Engineer: One glutamate stands out in this site, pressed against both a phenylalanine and a like-charged aspartate of the binder. It belongs to the target, a TetR family transcriptional regulator from Dyadobacter: MARSKAFEPEERLEKAKCLFWQKGYNATSMQDLVETMGLNRGSIYDTYGDKHSLFLQCLRSYTETTFDDYLNVAGESKSPIKAVEKIIKKAAVRTIGEERTCMGVRSTFELASADEEVHAVLKDNTTKLTALLKDLLKKAQKADEISSKRDPGMLAHFIVSSFAGFWQFYLVYGDAELVHQQAEFLIKSIKK

The starting design is a 91-residue minibinder: FDQENFNNFRKDFGQLYEIVSRFANIIAELGENGEDYSRDLKRLRIIMIQFKEAYEDLLEEMGDGYEEVRELVRIYEDAYEIFSEAIKKYA

In silico complex, binder last:
Amino acid sequence: MARSKAFEPEERLEKAKCLFWQKGYNATSMQDLVETMGLNRGSIYDTYGDKHSLFLQCLRSYTETTFDDYLNVAGESKSPIKAVEKIIKKAAVRTIGEERTCMGVRSTFELASADEEVHAVLKDNTTKLTALLKDLLKKAQKADEISSKRDPGMLAHFIVSSFAGFWQFYLVYGDAELVHQQAEFLIKSIKK
Amino acid sequence: FDQENFNNFRKDFGQLYEIVSRFANIIAELGENGEDYSRDLKRLRIIMIQFKEAYEDLLEEMGDGYEEVRELVRIYEDAYEIFSEAIKKYA
């Protein structure tokens, strides 16, 4: 049984993901993908579909990985508020530690208003992260770690919108210390 | 021994180590080429602050009595050495 091609699809998808992440959807040509993935056009179409289908698979992979990373750091502590803090710190690490722009933020501005499928992927990811944070904040309130007078849904929305702000300010100022300070300020503000 | 908690730390430490190693390599390459690495050095410094916090959390949550935990301690110590060498040479 020949297995070389079956296990390569994920490896080649990762190469495409990195390219789309760096250049964006519109600026990436099929020829760029051929060269980067090391596959001819026919093989790309047979395995992944057209450029748009390939991009959606890359975007889903990106968003699933980022969500899993948030779940992972949340699981380092039994304290719900500490879990929220770790998610916020992870978002700052992603902003500072990436060589490329955030694929989710870039896709939002480039594509989401005109592309129903991209919009749906981004909306699903945002909804899942908001729900995770809302659940943790509710648990933190029950554990008397934060004030029960605050709306946990609105706090969750504020946290998620702040992650886009980390990225935007990092793109504008290139200042890792500022992103770190913004994350710390957000954490302090939630714990009131 | 909380295996789920340990697995979460192991994945996190692996990711942080990869980032530290990557930025140290970028800084070294830029330095060899006479190019500006000041932005990358600031990124490395902040990542190490967060790695140190994760290290402190590991010890608080799991202690240092288990050999598995000591493996993660060694990963942090190796990352710190990479960071220290980069700071000494390029800061």
């Amino acid at each position: 049984m020949a297995r070389s091609k079956a296990f390569e699809p994920e490896e080649r998808l990762e190469k495409a993901k990195c390219l789309f992440w760096q250049k964006g959807y519109n600026a990436t040509s099929m020829q760029d993908l051929v060269e980067t993935m090391g596959l001819n056009r026919g093989s790309i179409y047979d395995t992944y579909g057209d450029k748009h289908s390939l991009f959606l698979q890359c975007l889903r992979s990106y968003t699933e990985t980022t969500f899993d990373d948030y779940l992972n750091v949340a699981g380092e502590s039994k304290s719900p508020i500490k879990a929220v803090e770790k998610i916020i710190k992870k978002a700052a690490v992603r902003t500072i530690g990436e060589e490329r722009t955030c694929m989710g933020v870039r896709s939002t501005f480039e594509l989401a208003s005109a592309d129903e499928e991209v919009h749906a992927v981004l909306k699903d990811n945002t909804t899942k992260l908001t729900a995770l944070l809302k659940d943790l904040l509710k648990k933190a309130q029950k554990a008397d770690e934060i004030s029960s007078k605050r709306d946990p849904g609105m706090l969750a929305h504020f946290i998620v919108s702040s992650f886009a702000g980390f990225w935007q300010f990092y793109l504008v100022y290139g200042d890792a210390e500022l992103v770190h300070q913004q994350a710390e300020f957000l954490i302090k503000s939630i714990k009131k | 021994f909380d295996q789920e908690n340990f697995n979460n730390f192991r994945k996190d430490f692996g990711q942080l180590y990869e980032i530290v190693s990557r930025f140290a390599n970028i800084i070294a390459e830029l330095g060899e080429n006479g190019e500006d690495y000041s932005r990358d050095l600031k990124r490395l410094r902040i990542i190490m602050i967060q790695f140190k916090e994760a290290y402190e959390d590991l010890l608080e949550e799991m202690g240092d009595g288990y050999e598995e935990v000591r493996e993660l301690v060694r990963i942090y110590e190796d990352a710190y050495e990479i960071f220290s060498e980069a700071i000494k040479k390029y800061a």

Analyst: That is the target's Glu76. All structures and binding effects here are computed, not measured. The binder's first helix runs past Glu76, while its second covers the target's Val93 and Ile96 and faces several target lysines.

Engineer: What happens with N8Y/R39W, one substitution in each helix?

Analyst: It ranks far worse than the start, which remains the parent. The binder's Asn8 lies against the target's Asn72 and Gly75, and its Arg39 hydrogen-bonds to target Tyr170. The mutant has no reliable predicted placement. Bulky rings may not fit, but neither can be blamed alone.

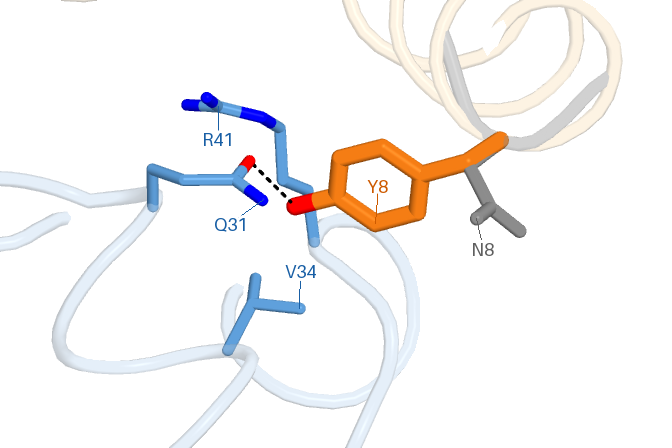
N8Y, with the old binder laid onto the new pose, showing the old side chain in gray, the new in orange and target Gln31, Val34 and Arg41 in blue. Here and below, any dashes link polar atoms that lie close in one sampled model; a bond that most other predictions lack is treated as absent in the text.

Engineer: And F9N/R39I?

Analyst: That ranks about the same, so the parent stays. In the first helix, Asn9 rests on the target's Glu76 as Phe9 does. Ile39 gives up arginine's hydrogen bond and only grazes the target's Tyr170 and Gly174, which suggests that bond is dispensable.

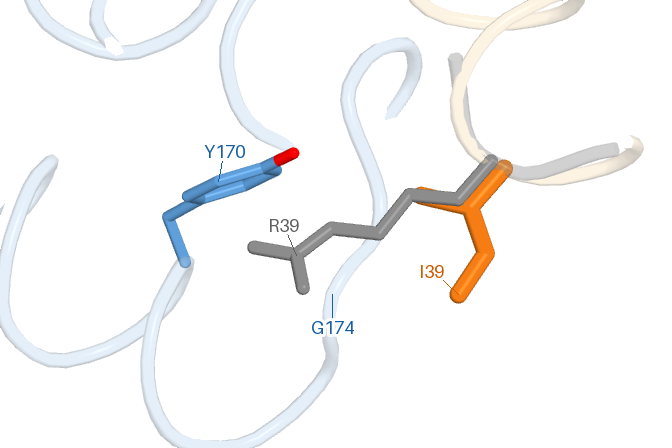
R39I beside target Tyr170 and Gly174.

Engineer: How does R22M/D57N fare?

Analyst: It ranks far worse. In the parent, Arg22 on the first helix hydrogen-bonds to the backbone of target Gly97, and Asp57 on the second forms salt bridges with target Lys82 and Lys86. Losing either charge could matter, but the mutant's position is too uncertain to show new contacts.

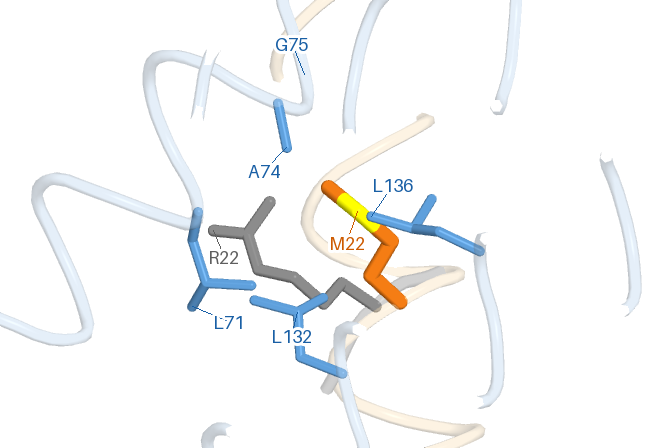
R22M, with the old binder laid onto the new pose, near target Leu71, Ala74, Gly75, Leu132 and Leu136.

Engineer: What about F9W alone?

Analyst: This single substitution ranks far worse. Phe9 sits against the target's Glu76, whereas with tryptophan no dependable arrangement of the complex emerges. The larger double ring plausibly needs more room than this spot offers.

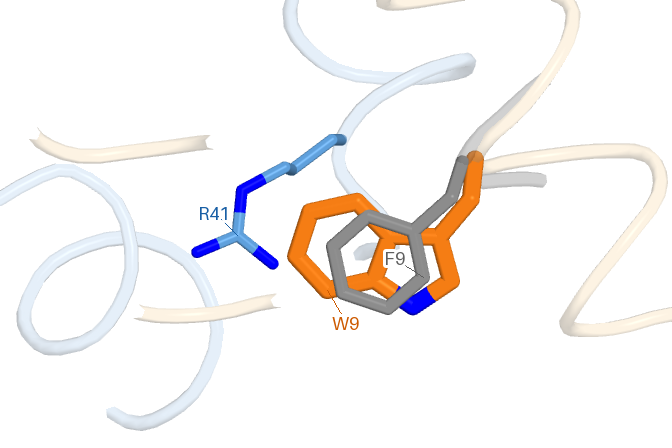
F9W, with the old binder laid onto the new pose, near target Arg41.

Engineer: And F9K at the same position?

Analyst: It ranks better and becomes the parent. Lys9 still lies against the target's Glu76, and a positive charge may suit that acidic neighbor despite target Lys86 nearby. Elsewhere, binder Lys42 gains a salt bridge to target Asp175 and binder Asn5 settles against Glu76, while binder Asp57 loses its packing on Lys86.

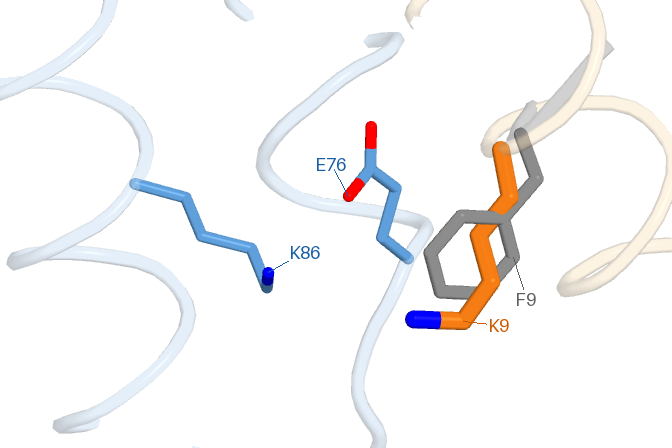
F9K with target Glu76 and Lys86.

Engineer: From there, what does K9F/Q50F do?

Analyst: The mutant ranks better and takes over as parent. Phe9 returns to the target's Glu76, leaving Q50F, in the second helix, as the only difference from the start. Gln50 touches target Lys89 and Val93; Phe50 keeps both and reaches target Ala92 and His180, and binder Ile49 now meets His180 too. The ring probably covers this largely nonpolar patch better than an amide can.

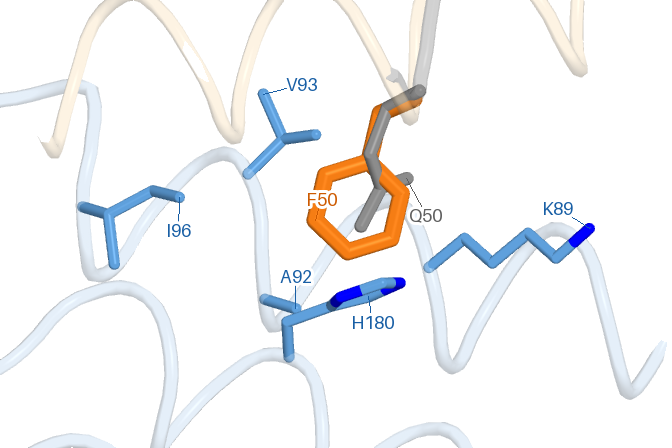
Q50F among target Lys89, Ala92, Val93, Ile96 and His180.

Engineer: What of D12H/Q15Y, both in the first helix?

Analyst: The ranking is essentially unchanged, and neither is kept. His12 replaces aspartate's repulsion from target Glu76 with a hydrogen bond but loses the salt bridge to target Lys90. Tyr15 trades hydrogen bonds to the target's Asp69 and Lys90 for packing on Lys90 and Val93. Gains and losses may cancel.

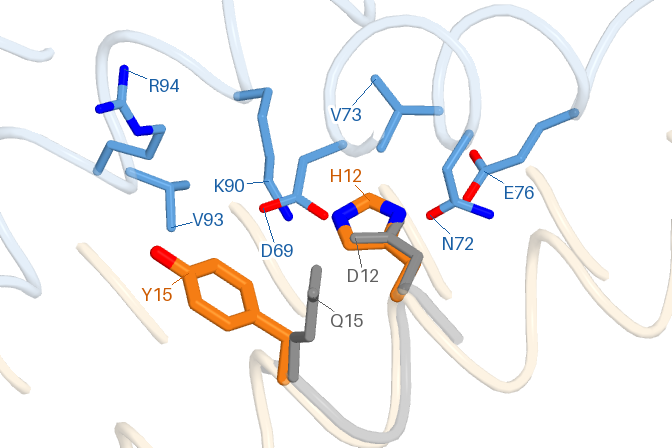
D12H/Q15Y with target Asp69, Val73, Glu76, Lys90 and Val93.

Engineer: How about N5M/F23L, at opposite ends of that helix?

Analyst: That pair ranks better, and both are carried forward. Where the parent's Asn5 touches target Glu76, Met5 extends along the target's Ser77 and Lys78 loop as well. Leu23 gives up phenylalanine's contact with target Gly97 and only brushes Glu99, and binder Ile26 and Arg43 lose some contacts. Methionine's long, flexible side chain is a likely contributor, but no mutant separates the two substitutions.

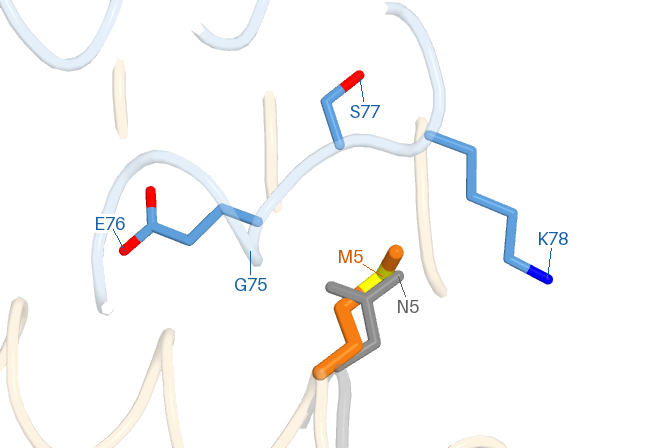
N5M alongside target Gly75, Glu76, Ser77 and Lys78.

Engineer: What does K11R/E60W give?

Analyst: It ranks level with the parent and is set aside. Arg11, in the first helix, preserves lysine's salt bridge to target Asp69 and contact with Asn72, and also touches target Asp68. In the second helix, Glu60 scarcely reaches target Lys82, and Trp60 finds no lasting partner.

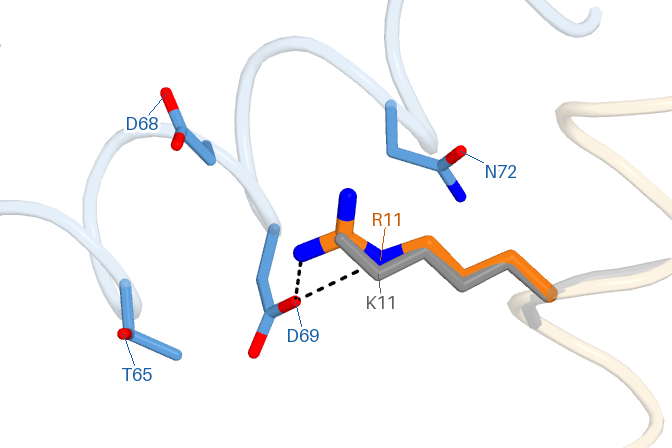
K11R with target Thr65, Asp68, Asp69 and Asn72.

Engineer: And D12K/I19H, in the first helix?

Analyst: This one ranks worse. Lys12 forms a salt bridge with target Glu76, but forfeits the one to Lys90 and approaches the target's like-charged Lys86. His19 keeps isoleucine's contact with target Gly97 and adds a hydrogen bond to its backbone. The charge reversal may simply exchange one repulsion for another while disturbing its neighbors, since binder Lys11 no longer rests on target Asn72.

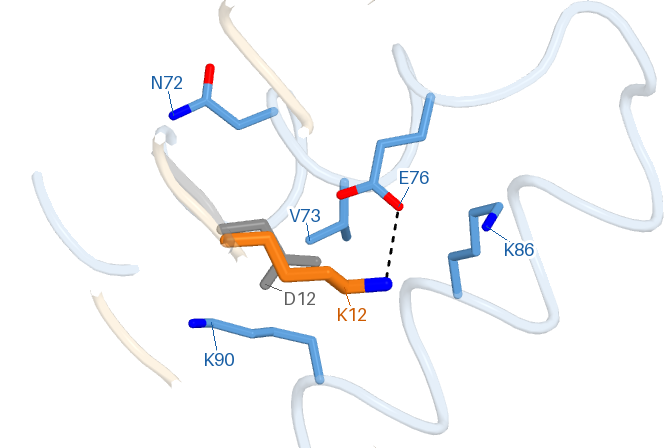
D12K with target Asn72, Val73, Glu76, Lys86 and Lys90.

Engineer: Where does N8Q land?

Analyst: About even with the parent, which stays. Gln8 still lies against the target's Asn72 and Gly75, and its backbone still hydrogen-bonds to Asn72. Asparagine's hydrogen bond to the Gly75 backbone disappears, apparently at little cost.

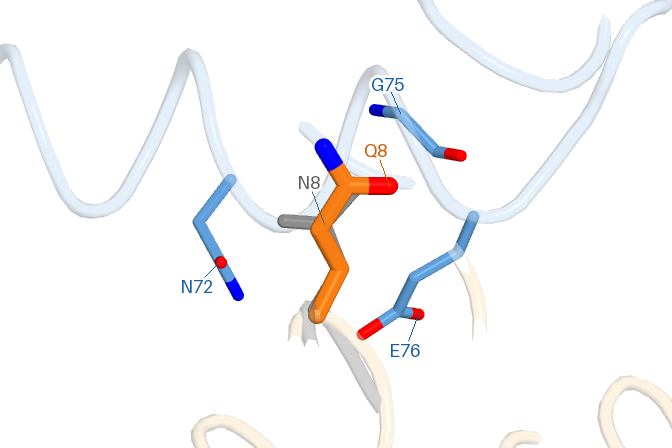
N8Q beside target Asn72, Gly75 and Glu76.

Engineer: What about D12K/E53S?

Analyst: It ranks worse. Lys12 again pairs with the target's Glu76 instead of Lys90 and sits near Lys86, and binder Asn8 and Lys11 lose contacts with target Asn72. In the second helix, Ser53 makes a hydrogen bond to target Lys89 where glutamate has a salt bridge. Lys12 is common to two poorer mutants and so is the likelier cause, though it never appears alone.

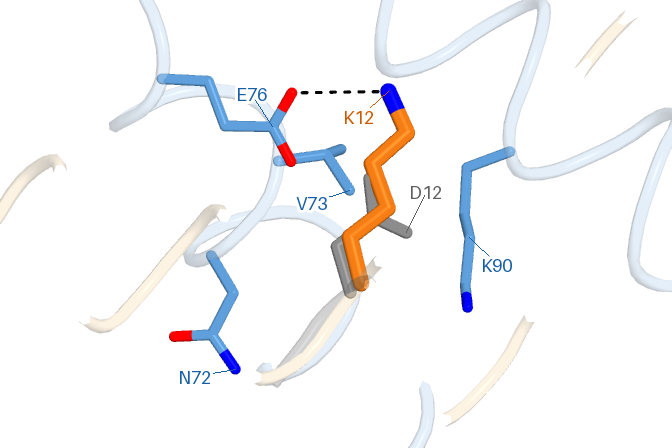
D12K with target Asn72, Val73, Glu76 and Lys90.

Engineer: How does D12L/D57M compare?

Analyst: The mutant ranks far worse, with no trustworthy placement on the target. The parent's Asp12 and Asp57 pair with target Lys90 and Lys86 respectively, and nonpolar side chains cannot make those salt bridges. I infer that these lysines favor polar or acidic partners, although each substitution's share is unknown.

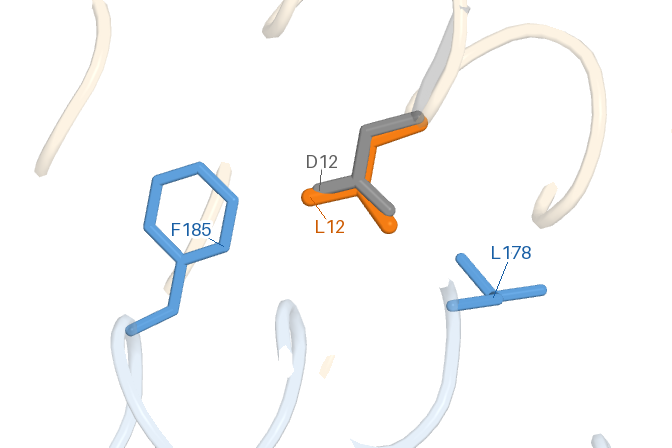
D12L, with the old binder laid onto the new pose, near target Leu178 and Phe185.

Engineer: And N8S/F50V?

Analyst: There is no real change in rank, so the parent stands. Ser8 keeps the contacts with target Asn72 and Gly75, hydrogen-bonding to the backbone of Asn72 instead of Gly75. Val50 retains only target Val93, and binder Ile49 leaves target His180. The contacts do not explain why that loss is tolerated; a smaller nonpolar group may suffice, or serine may compensate.

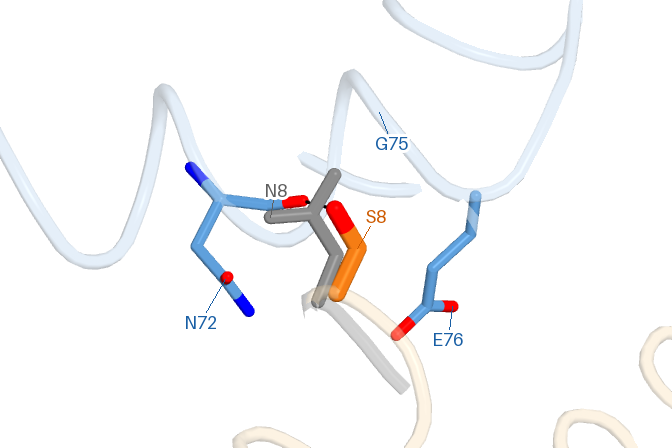
N8S next to target Asn72, Gly75 and Glu76.

Engineer: What comes of I19T/E53Q?

Analyst: It ranks much like the parent and is not adopted. Thr19 touches target Gly97 as isoleucine does. Gln53 turns the salt bridge with target Lys89 into a hydrogen bond, but also removes a negative charge near target Glu184, which may even out the exchange.

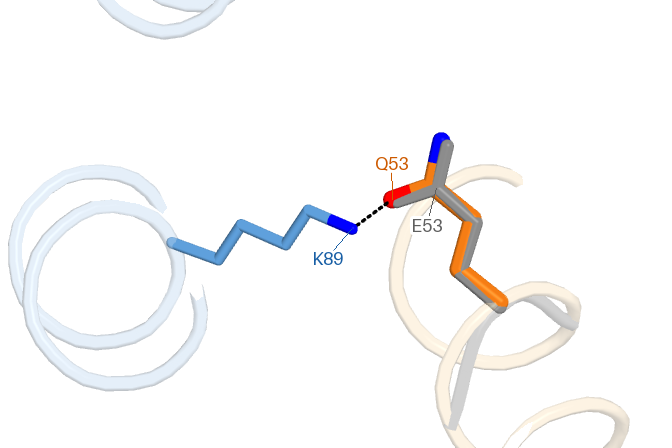
E53Q with target Lys89.

Engineer: What about L16F, in the first helix?

Analyst: The rank holds steady, and leucine stays. Both side chains rest on the target's Val93, and the larger ring finds no additional partner.

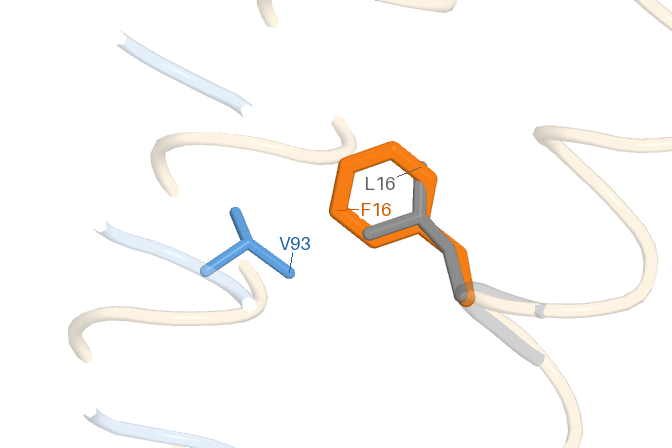
L16F beside target Val93.

Engineer: And N8V?

Analyst: It ranks about the same, leaving the parent in place. Val8 keeps the hydrogen bond from its backbone to target Asn72 and lies against Asn72, Gly75 and Glu76, though binder Met5 loses touch with target Glu76 and Ser77. A polar side chain seems unnecessary at position 8.

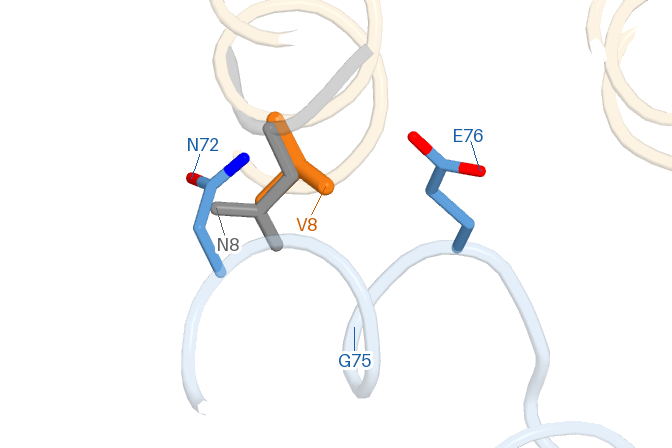
N8V with target Asn72, Gly75 and Glu76.

Engineer: Which design is best overall?

Analyst: The one carrying N5M/F23L/Q50F. It ranks far better than the start, and its interface is predicted with confidence: FDQEMFNNFRKDFGQLYEIVSRLANIIAELGENGEDYSRDLKRLRIIMIFFKEAYEDLLEEMGDGYEEVRELVRIYEDAYEIFSEAIKKYA

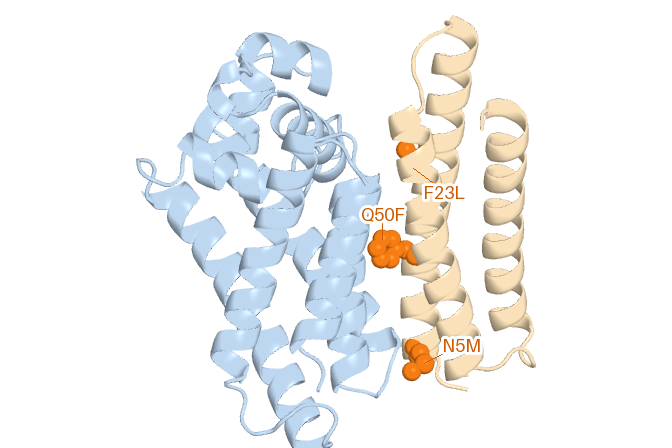
The whole final complex, with the target pale blue, the binder pale orange and the side chains that differ from the start as orange spheres.

Engineer: So what does this target want from a binder?

Analyst: The predictions favor a nonpolar center with charged partners around it. The binder's Leu16, Ile46, Ile47, Ile49 and Phe50 cover the patch around the target's Val93, Ile96 and His180. Phenylalanine is favored over glutamine at position 50, though valine is tolerated alongside Ser8. At the edge, Met5 lies along the target's Glu76 to Lys78 and is favored in combination with Leu23.

The predictions also favor keeping binder Asp12 and Asp57 opposite target Lys90 and Lys86, and Arg22 by target Gly97 and Glu99, although that evidence comes from paired substitutions. Binder positions 11, 19 and 53 tolerate some variation, position 8 takes small or medium side chains, and position 9 accommodates phenylalanine or lysine, with lysine ahead in the direct comparison.

For predicted binding, the clearest thing to avoid is tryptophan at 9. Lysine at 12, large rings at 8 and 39 together, and removing the charge at 57 along with that at 12 or 22 are also disfavored.